Q: The target is a bacterial single-stranded DNA-binding protein: MGLNRVILTGNLTADPELRYTQTGQARTRFNIAVDRQYRDREGKLQRETTFVPIVVWGPQAESCANYLQKGRMVAVDGRLRIDTFETQEGERRKVVEVVAQRVEFLGPRPEGVEAEEEPIERPGPEPEPEPEEEIPF

The starting binder is a nanobody: QWQLVESGGGLVQAGGSLRLSCTASGFSRPINVMGWYRQTAGNEREWVAIISSGGFTSYADSVKGRFTISRDNAKNTVYLQMNSLKPEDTAVYYCMAKLDGEKPGDLYWGQGTPVTVSS

Predicted structure:
């Protein structure tokens, strides 16, 4: 019995994907970009972006698919799920996702907010769990 | 008992497409992750793609944009749509399953389905 809670705000990187199981349970999946700003030791403003995969089940999944689109900001209240697996040869992979308990739709992102977009030295990473995580130990 | 049954392998010309499927049955607990690995003679199995029960996917760089993994949780079936196939994709393709709550090394494997891509 433990505490597992993740609270995030961020913008969708693409339109949500909605699917249904054969029993009619809805599942919606999307990634959000979560920005972080800080000043380094020289006082220069730096930006980091973390891409977080979000899964939503049930009736809320349908609402997300119907009302969200690329660029929309949301608040996500959910739990972190990590599942790790390793082959006999020692190749290790993991799946990381946030299973949303609640998704709040926030106001539209203003189109004029482009001046603070450039991450220093960082290309836009792909939103996926990282393959190839060889654990030396 | 438990089974992972692959199908859909075969011979195809370069540039062609194949769709692999793998159906899981008889497992004692829910399957959280399913995926595909491949192997050529004399080499270790190579990761291709994985998908979680929540639909999160990940792909090896060599197949991104060409292969698509999908999953039907109600049928415990995973699919691999392989497009724009290259001779380098020739291998035996193995289905993999990881059960919810089991140790990282407790993986289940199918028998493999051969795929040959001719030039």
């Amino acid at each position: 019995m433990g505490l597992n809670r993740v609270i995030l705000t961020g913008n969708l990187t693409a339109d949500p994907e909605l699917r249904y199981t054969q029993t009619g349970q809805a599942r919606t999946r999307f990634n959000i970009a979560v920005d972080r700003q800080y000043r380094d030791r020289e006082g220069k403003l730096q930006r980091e972006t973390t891409f977080v995969p979000i899964v939503v089940w049930g009736p809320q999944a349908e609402s997300c698919a119907n009302y969200l689109q690329k660029g929309r900001m949301v608040a996500v209240d959910g739990r972190l799920r990590i599942d790790t697996f390793e082959t006999q040869e020692g190749e290790r992979r993991k799946v990381v996702e946030v299973v949303a308990q609640r998704v709040e739709f926030l106001g539209p992102r203003p189109e004029g907010v482009e001046a603070e977009e450039e991450p220093i030295e960082r290309p836009g990473p792909e939103p996926e769990p990282e393959p190839e995580e060889e654990i030396p130990f | 008992q438990w089974q992972l049954v692959e199908s859909g392998g075969g011979l195809v010309q370069a540039g062609g497409s194949l769709r692999l499927s793998c159906t899981a049955s008889g497992f004692s607990r829910p399957i959280n992750v399913m995926g595909w690995y491949r192997q050529t003679a004399g080499n270790e199995r190579e990761w291709v793609a994985i998908i979680s029960s929540g639909g999160f996917t990940s792909y090896a760089d060599s197949v991104k944009g060409r292969f698509t993994i999908s999953r039907d949780n109600a049928k415990n079936t995973v699919y691999l749509q392989m497009n724009s196939l290259k001779p380098e994709d020739t291998a035996v393709y193995y289905c993999m399953a990881k059960l919810d709550g089991e140790k990282p090394g407790d993986l289940y494997w199918g028998q493999g389905t051969p795929v040959t891509v001719s030039s």

A: Every structure and binding outcome here is predicted, not measured.

Q: After G54L in its CDR2, does the binder attach to the target better than before?

A: No, it is predicted to attach less well. Leucine adds hydrophobic bulk at a flexible glycine, but neither design has a reliable pose, so contacts cannot explain the loss.

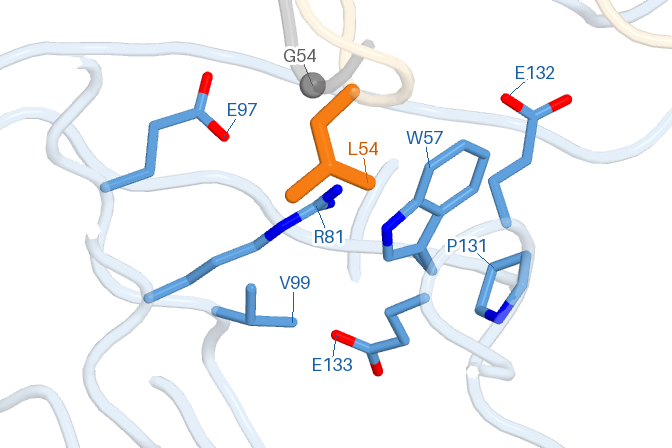
G54L is shown with the old residue in gray, the new in orange, and target residues including W57, R81 and E97 in blue. In every panel, a dashed line is a polar contact in that particular model; the text follows the consensus of the predictions, so the two can differ.

Q: Does F56Y+K98R strengthen binding?

A: No, predicted binding gets weaker. The CDR2 ring gains a hydroxyl, and the CDR3 charge moves onto a broader group. With no dependable pose, the cause is unclear.

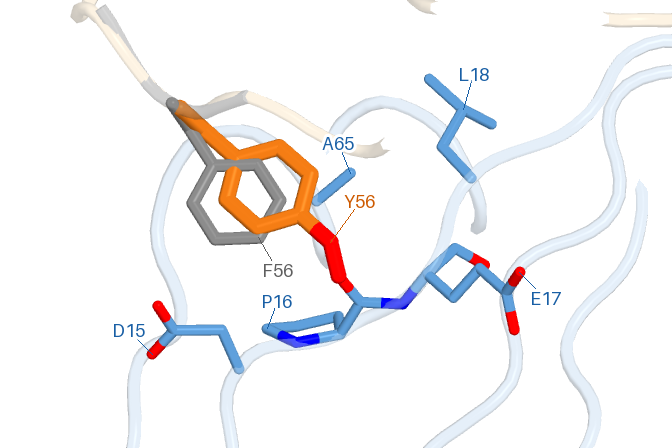
F56Y appears near target D15, P16 and E17, with the old binder laid onto the new pose.

Q: Which word fits the S58V mutant's binding: stronger or weaker?

A: Weaker, by prediction. A branched hydrophobic side chain replaces a small polar one in CDR2, but the binder's placement remains too uncertain to interpret.

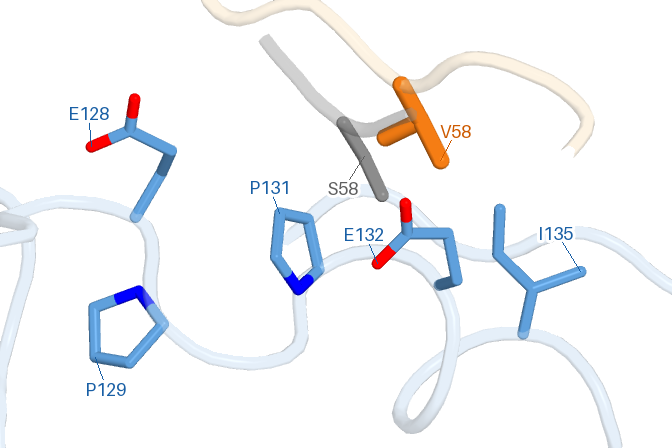
S58V is shown with target E128, P129 and P131.

Q: Is F56E an upgrade?

A: No, a predicted downgrade. It trades an aromatic ring for a negative charge, again without trustworthy contacts. The starting design remains the incumbent.

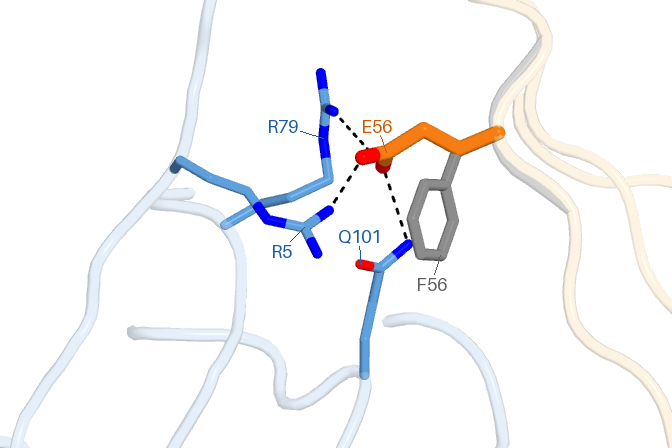
F56E appears near target R5, R79 and Q101, with the old binder laid onto the new pose.

Q: After V33L+S58D, does the binder attach better?

A: Yes, it is predicted to attach far better, and this mutant becomes the incumbent. A well-defined pose emerges: L33 in CDR1 rests against target D83, F85 and V95, while D58 in CDR2 forms a salt bridge with target R93. Longer hydrophobic reach and complementary charge may both help, but their shares cannot be separated.

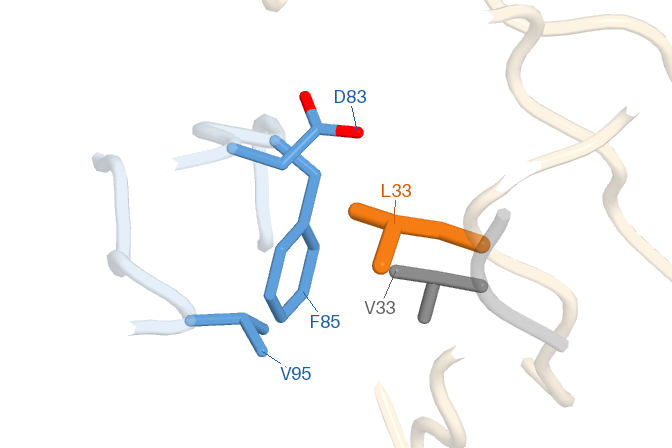
V33L is shown with target D83, F85 and V95.

Q: Does adding I50F+G54L strengthen binding?

A: No, modelled binding gets far weaker. In CDR2, I50 meets target F85, and F50 also reaches V95. Binder G54 only grazes the target, whereas L54 makes a backbone hydrogen bond to target R27 and lies against W57, R81 and E97. However, the pose shifts, and binder W47 loses its backbone hydrogen bond with target T87. Added bulk may displace the binder, though this pair alone cannot show which mutation is responsible.

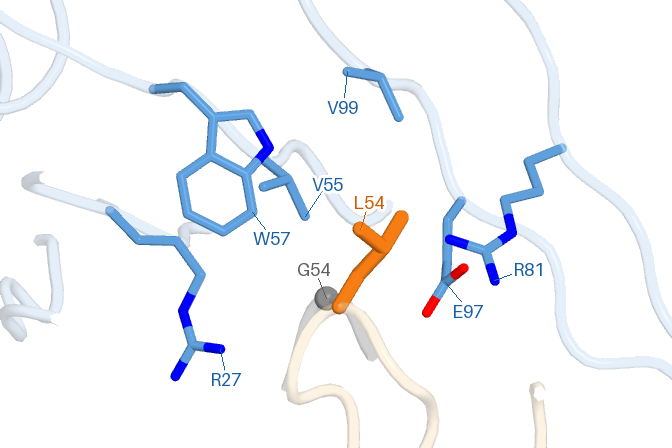
G54L is shown with target R27, W57, R81 and E97.

Q: Is binding stronger or weaker with N32W+D58G?

A: Far weaker in the prediction, with no reliable pose. Binder N32 hydrogen-bonds to target R81 and D83, which bulky tryptophan is unlikely to reproduce, and glycine removes the charge that pairs with target R93. Either loss could matter.

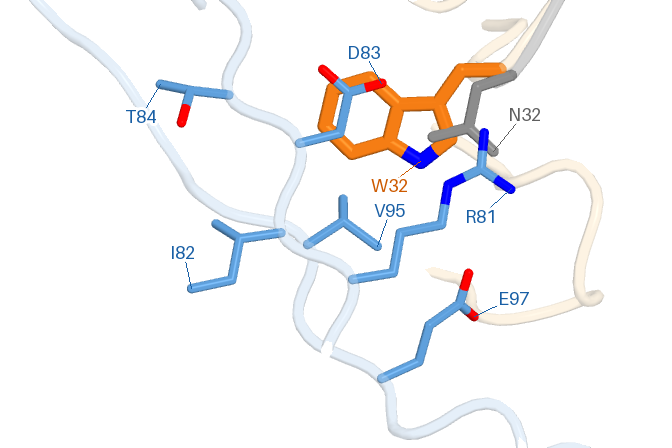
N32W is laid onto the earlier design's pose, near target R81 and D83.

Q: Is L33F+D58N an upgrade?

A: No, a large predicted downgrade, and the pose becomes uncertain. Phenylalanine may crowd the space leucine fills beside target D83, F85 and V95, while neutral asparagine cannot keep the salt bridge to target R93.

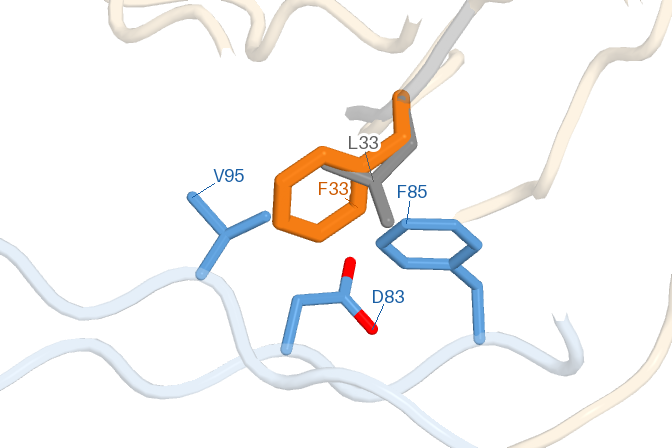
L33F is laid onto the earlier design's pose, beside target D83, F85 and V95.

Q: With K98Y+L107Y in CDR3, does the binder attach better?

A: No, it is expected to attach far less well, and has no settled pose. Binder K98 forms a salt bridge with target D83 and leans on T84 and F85, whereas binder L107 only brushes target F85 and E86. Losing the charge is a plausible cause, though it is not isolated.

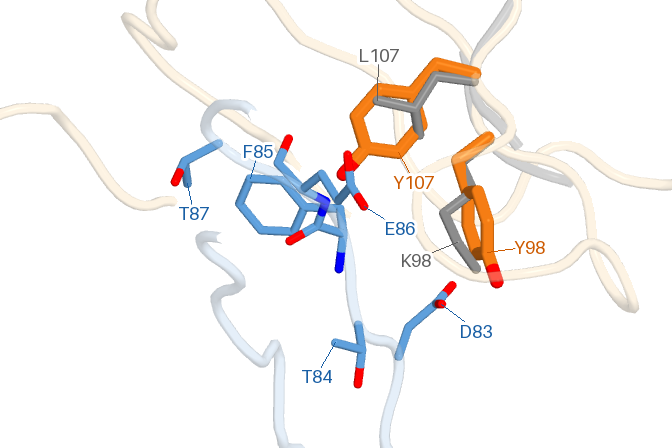
K98Y+L107Y is laid onto the earlier design's pose, along target D83 through T87.

Q: Does S53F+D58E strengthen binding?

A: No, computed binding gets weaker. Binder position 53 exchanges a backbone hydrogen bond to target R27 for packing against target W57. Binder E58 keeps the salt bridge and lies along target R93, but binder P104 loses contact with target F85. The new packing apparently fails to offset the disturbance.

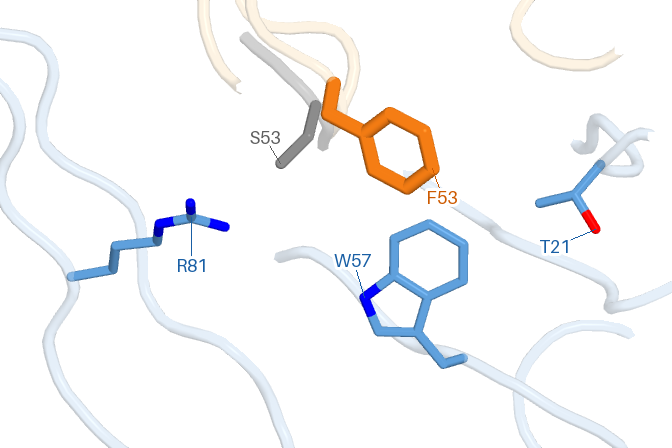
S53F is shown with target T21, W57 and R81.

Q: Stronger or weaker for F56K+D58K?

A: Far weaker, as modelled, with no dependable pose. Binder F56 covers target R29, P53, I54, V55 and E97, and binder D58 pairs with target R93. The lysines remove both ring and salt bridge and bring positive charge toward two arginines, so repulsion probably contributes.

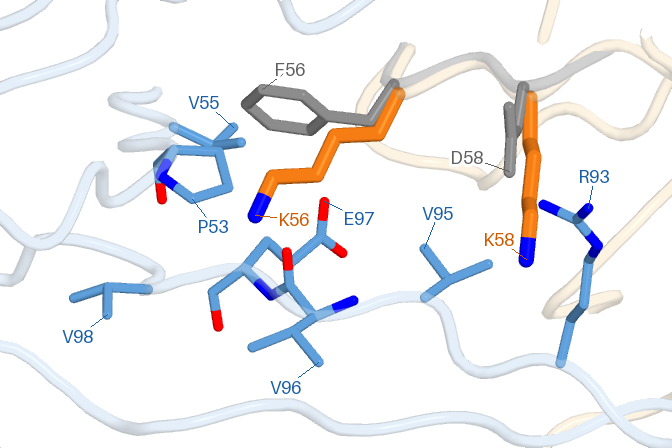
F56K+D58K is laid onto the earlier design's pose, near target P53, V55, R93 and E97.

Q: Is I50L+P104D an upgrade?

A: No, a steep predicted downgrade that leaves the placement unresolved. In CDR3, P104 nestles against target T84, F85 and R92 and bonds backbone to backbone with target E86. Aspartate lacks the rigid ring that may support this pairing, while leucine could alter how binder position 50 meets target F85.

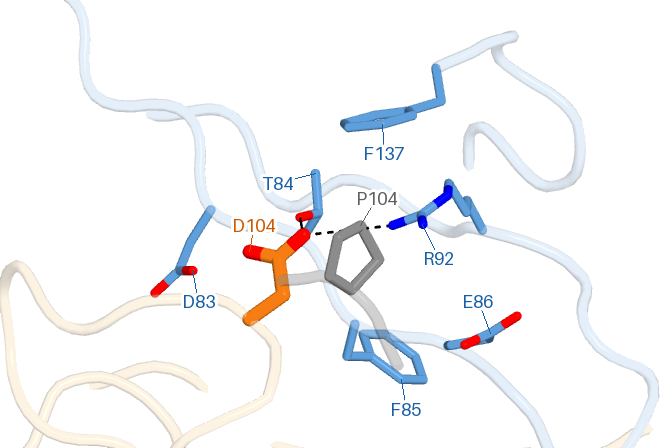
P104D is shown with target T84, F85, E86 and R92.

Q: After D58E alone, does the binder attach better?

A: No, it is predicted to attach less well. The salt bridge to target R93 survives, and binder K98 gains packing against target D83. But binder K98 and P104 both lose target F85, and binder Y37 loses its packing against target T87. One extra methylene seems to disturb the wider fit, which could also account for the S53F+D58E result.

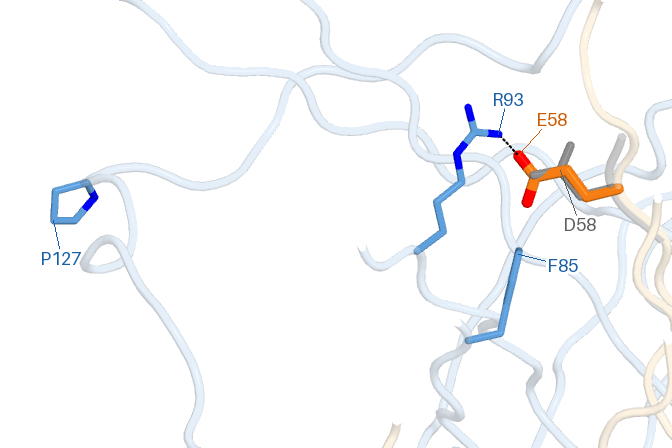
D58E is shown with target F85, R93 and P127.

Q: Does L33G strengthen binding?

A: No, predicted binding gets far weaker, and no clear pose remains. Glycine removes the side chain resting on target D83, F85 and V95. As a single mutation, it strongly suggests that this packing anchors the binder.

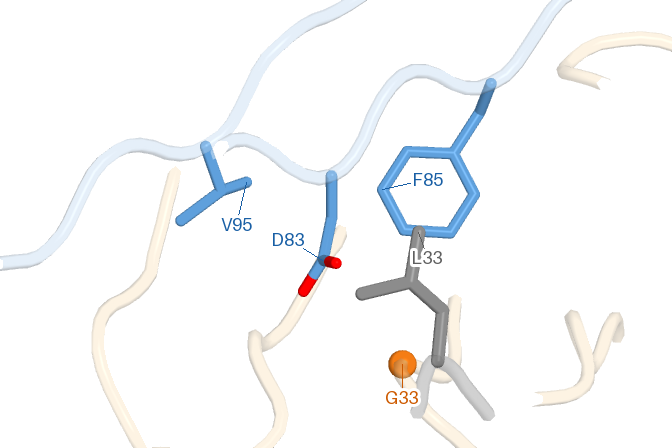
L33G is shown with target D83, F85 and V95.

Q: Which describes binding with Y59T: stronger or weaker?

A: Neither; it is predicted to be about equal, and the incumbent stays. The pose shifts, but neither residue at this CDR2 position keeps a consistent target contact, which probably explains the tolerance.

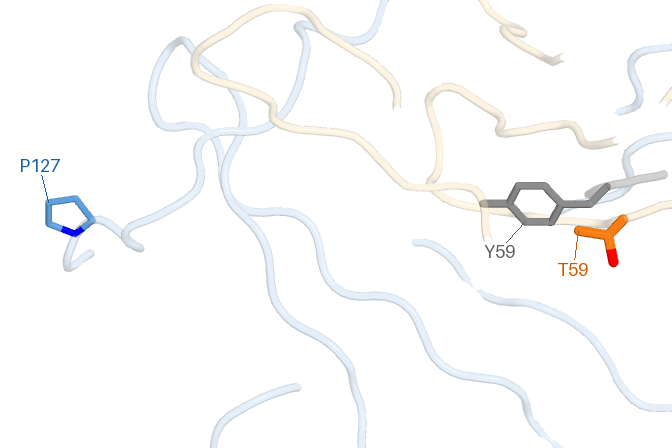
Y59T is shown with target P127.

Q: Is F56L+Y59W an upgrade?

A: No, more of a predicted sidegrade, so it is not kept. In a shifted pose, binder L56 retains target R29 and P53, gives up I54, V55 and E97, and gains V95. Binder W59 just skims target R93, and binder S53 loses its backbone hydrogen bond to target R27. The ring at binder position 56 appears replaceable.

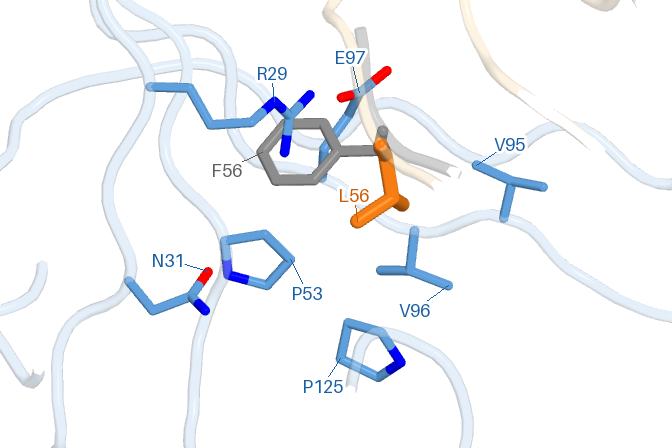
F56L is shown with target R29, P53, V95 and E97.

Q: With G54L alone on this incumbent, does the binder attach better?

A: Yes, it is predicted to attach far better, and G54L joins V33L+S58D in the incumbent. Where glycine only grazes target R27, R29, V55 and E97, leucine packs against R81 and E97 and makes backbone hydrogen bonds to R27 and R29. As the pose shifts, binder F56 gains a backbone hydrogen bond to target E97, while binder S53 loses its own to target R27.

Leucine plausibly seats CDR2 against the target's strands. Since it hurts the starting design, it seems to need V33L+S58D in place. The comparison also implicates I50F in the I50F+G54L loss.

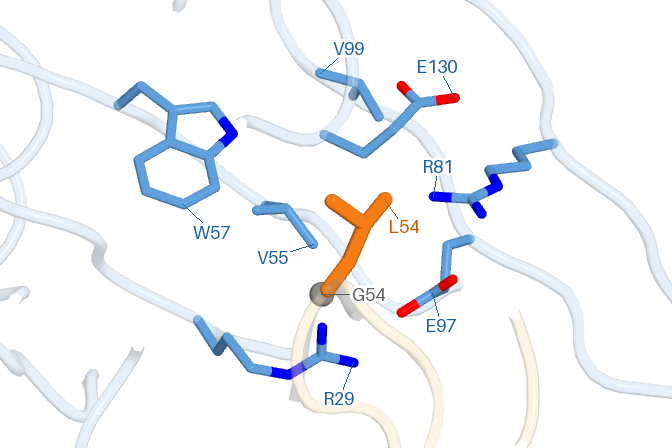
G54L is shown with target R29, W57, R81 and E97.

Q: Does S53N+F56T strengthen binding?

A: Yes, it strengthens predicted binding, and both mutations are kept. Binder N53 preserves serine's hydrogen bond to target R81 and adds contact with target I135. Binder T56, like phenylalanine, meets target P53, V95 and E97, and it hydrogen-bonds to R29 as well as E97. Threonine's methyl and hydroxyl may suit this partly hydrophobic, partly charged patch, though neither mutation is isolated. Elsewhere, binder I50 gains target V95, and binder D100 loses a salt bridge with target R81.

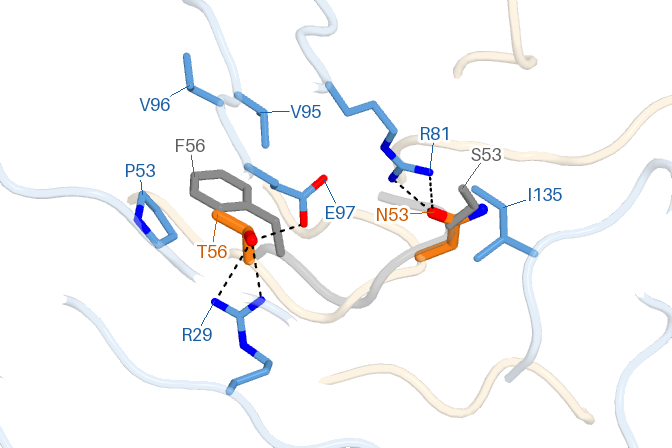
S53N+F56T is shown with target R29, P53, R81, E97 and I135.

Q: Which design is best overall?

A: V33L+S53N+G54L+F56T+S58D has a confidently modelled interface and is predicted to bind far better than the start. Its sequence is: QWQLVESGGGLVQAGGSLRLSCTASGFSRPINLMGWYRQTAGNEREWVAIISNLGTTDYADSVKGRFTISRDNAKNTVYLQMNSLKPEDTAVYYCMAKLDGEKPGDLYWGQGTPVTVSS

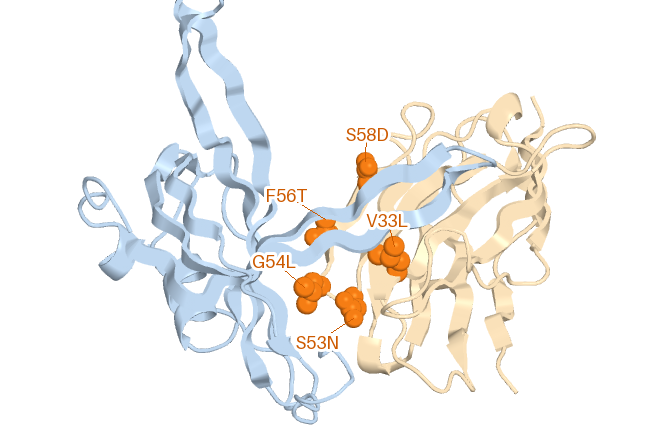
The whole complex shows the target in pale blue and the binder in pale orange, with side chains that differ from the start as orange spheres.

Q: What does this target want from a binder?

A: The predictions favor moderately sized hydrophobic side chains, binder L33 and I50, against target F85 and V95. Polar partners surround them: a short acid at binder 58 for target R93, lysine at binder 98 for target D83, and binder N32 for target R81 and D83. Binder P104 and framework W47 pair with the backbone of target E86 and T87, respectively.

With those in place, they favor leucine at binder 54 against target W57, R81 and E97, flanked by compact hydrogen-bonding residues, N53 and T56, whose support comes only as a pair. Binder position 59 looks permissive.

They disfavor stripping the side chain from binder 33, lengthening the acid at 58, and putting phenylalanine at 50 alongside L54. Paired mutations also caution against removing the charges at binder 58 and 98 or replacing N32 and P104. Extra local contact is a poor trade when it disturbs the fit along target D83 through T87.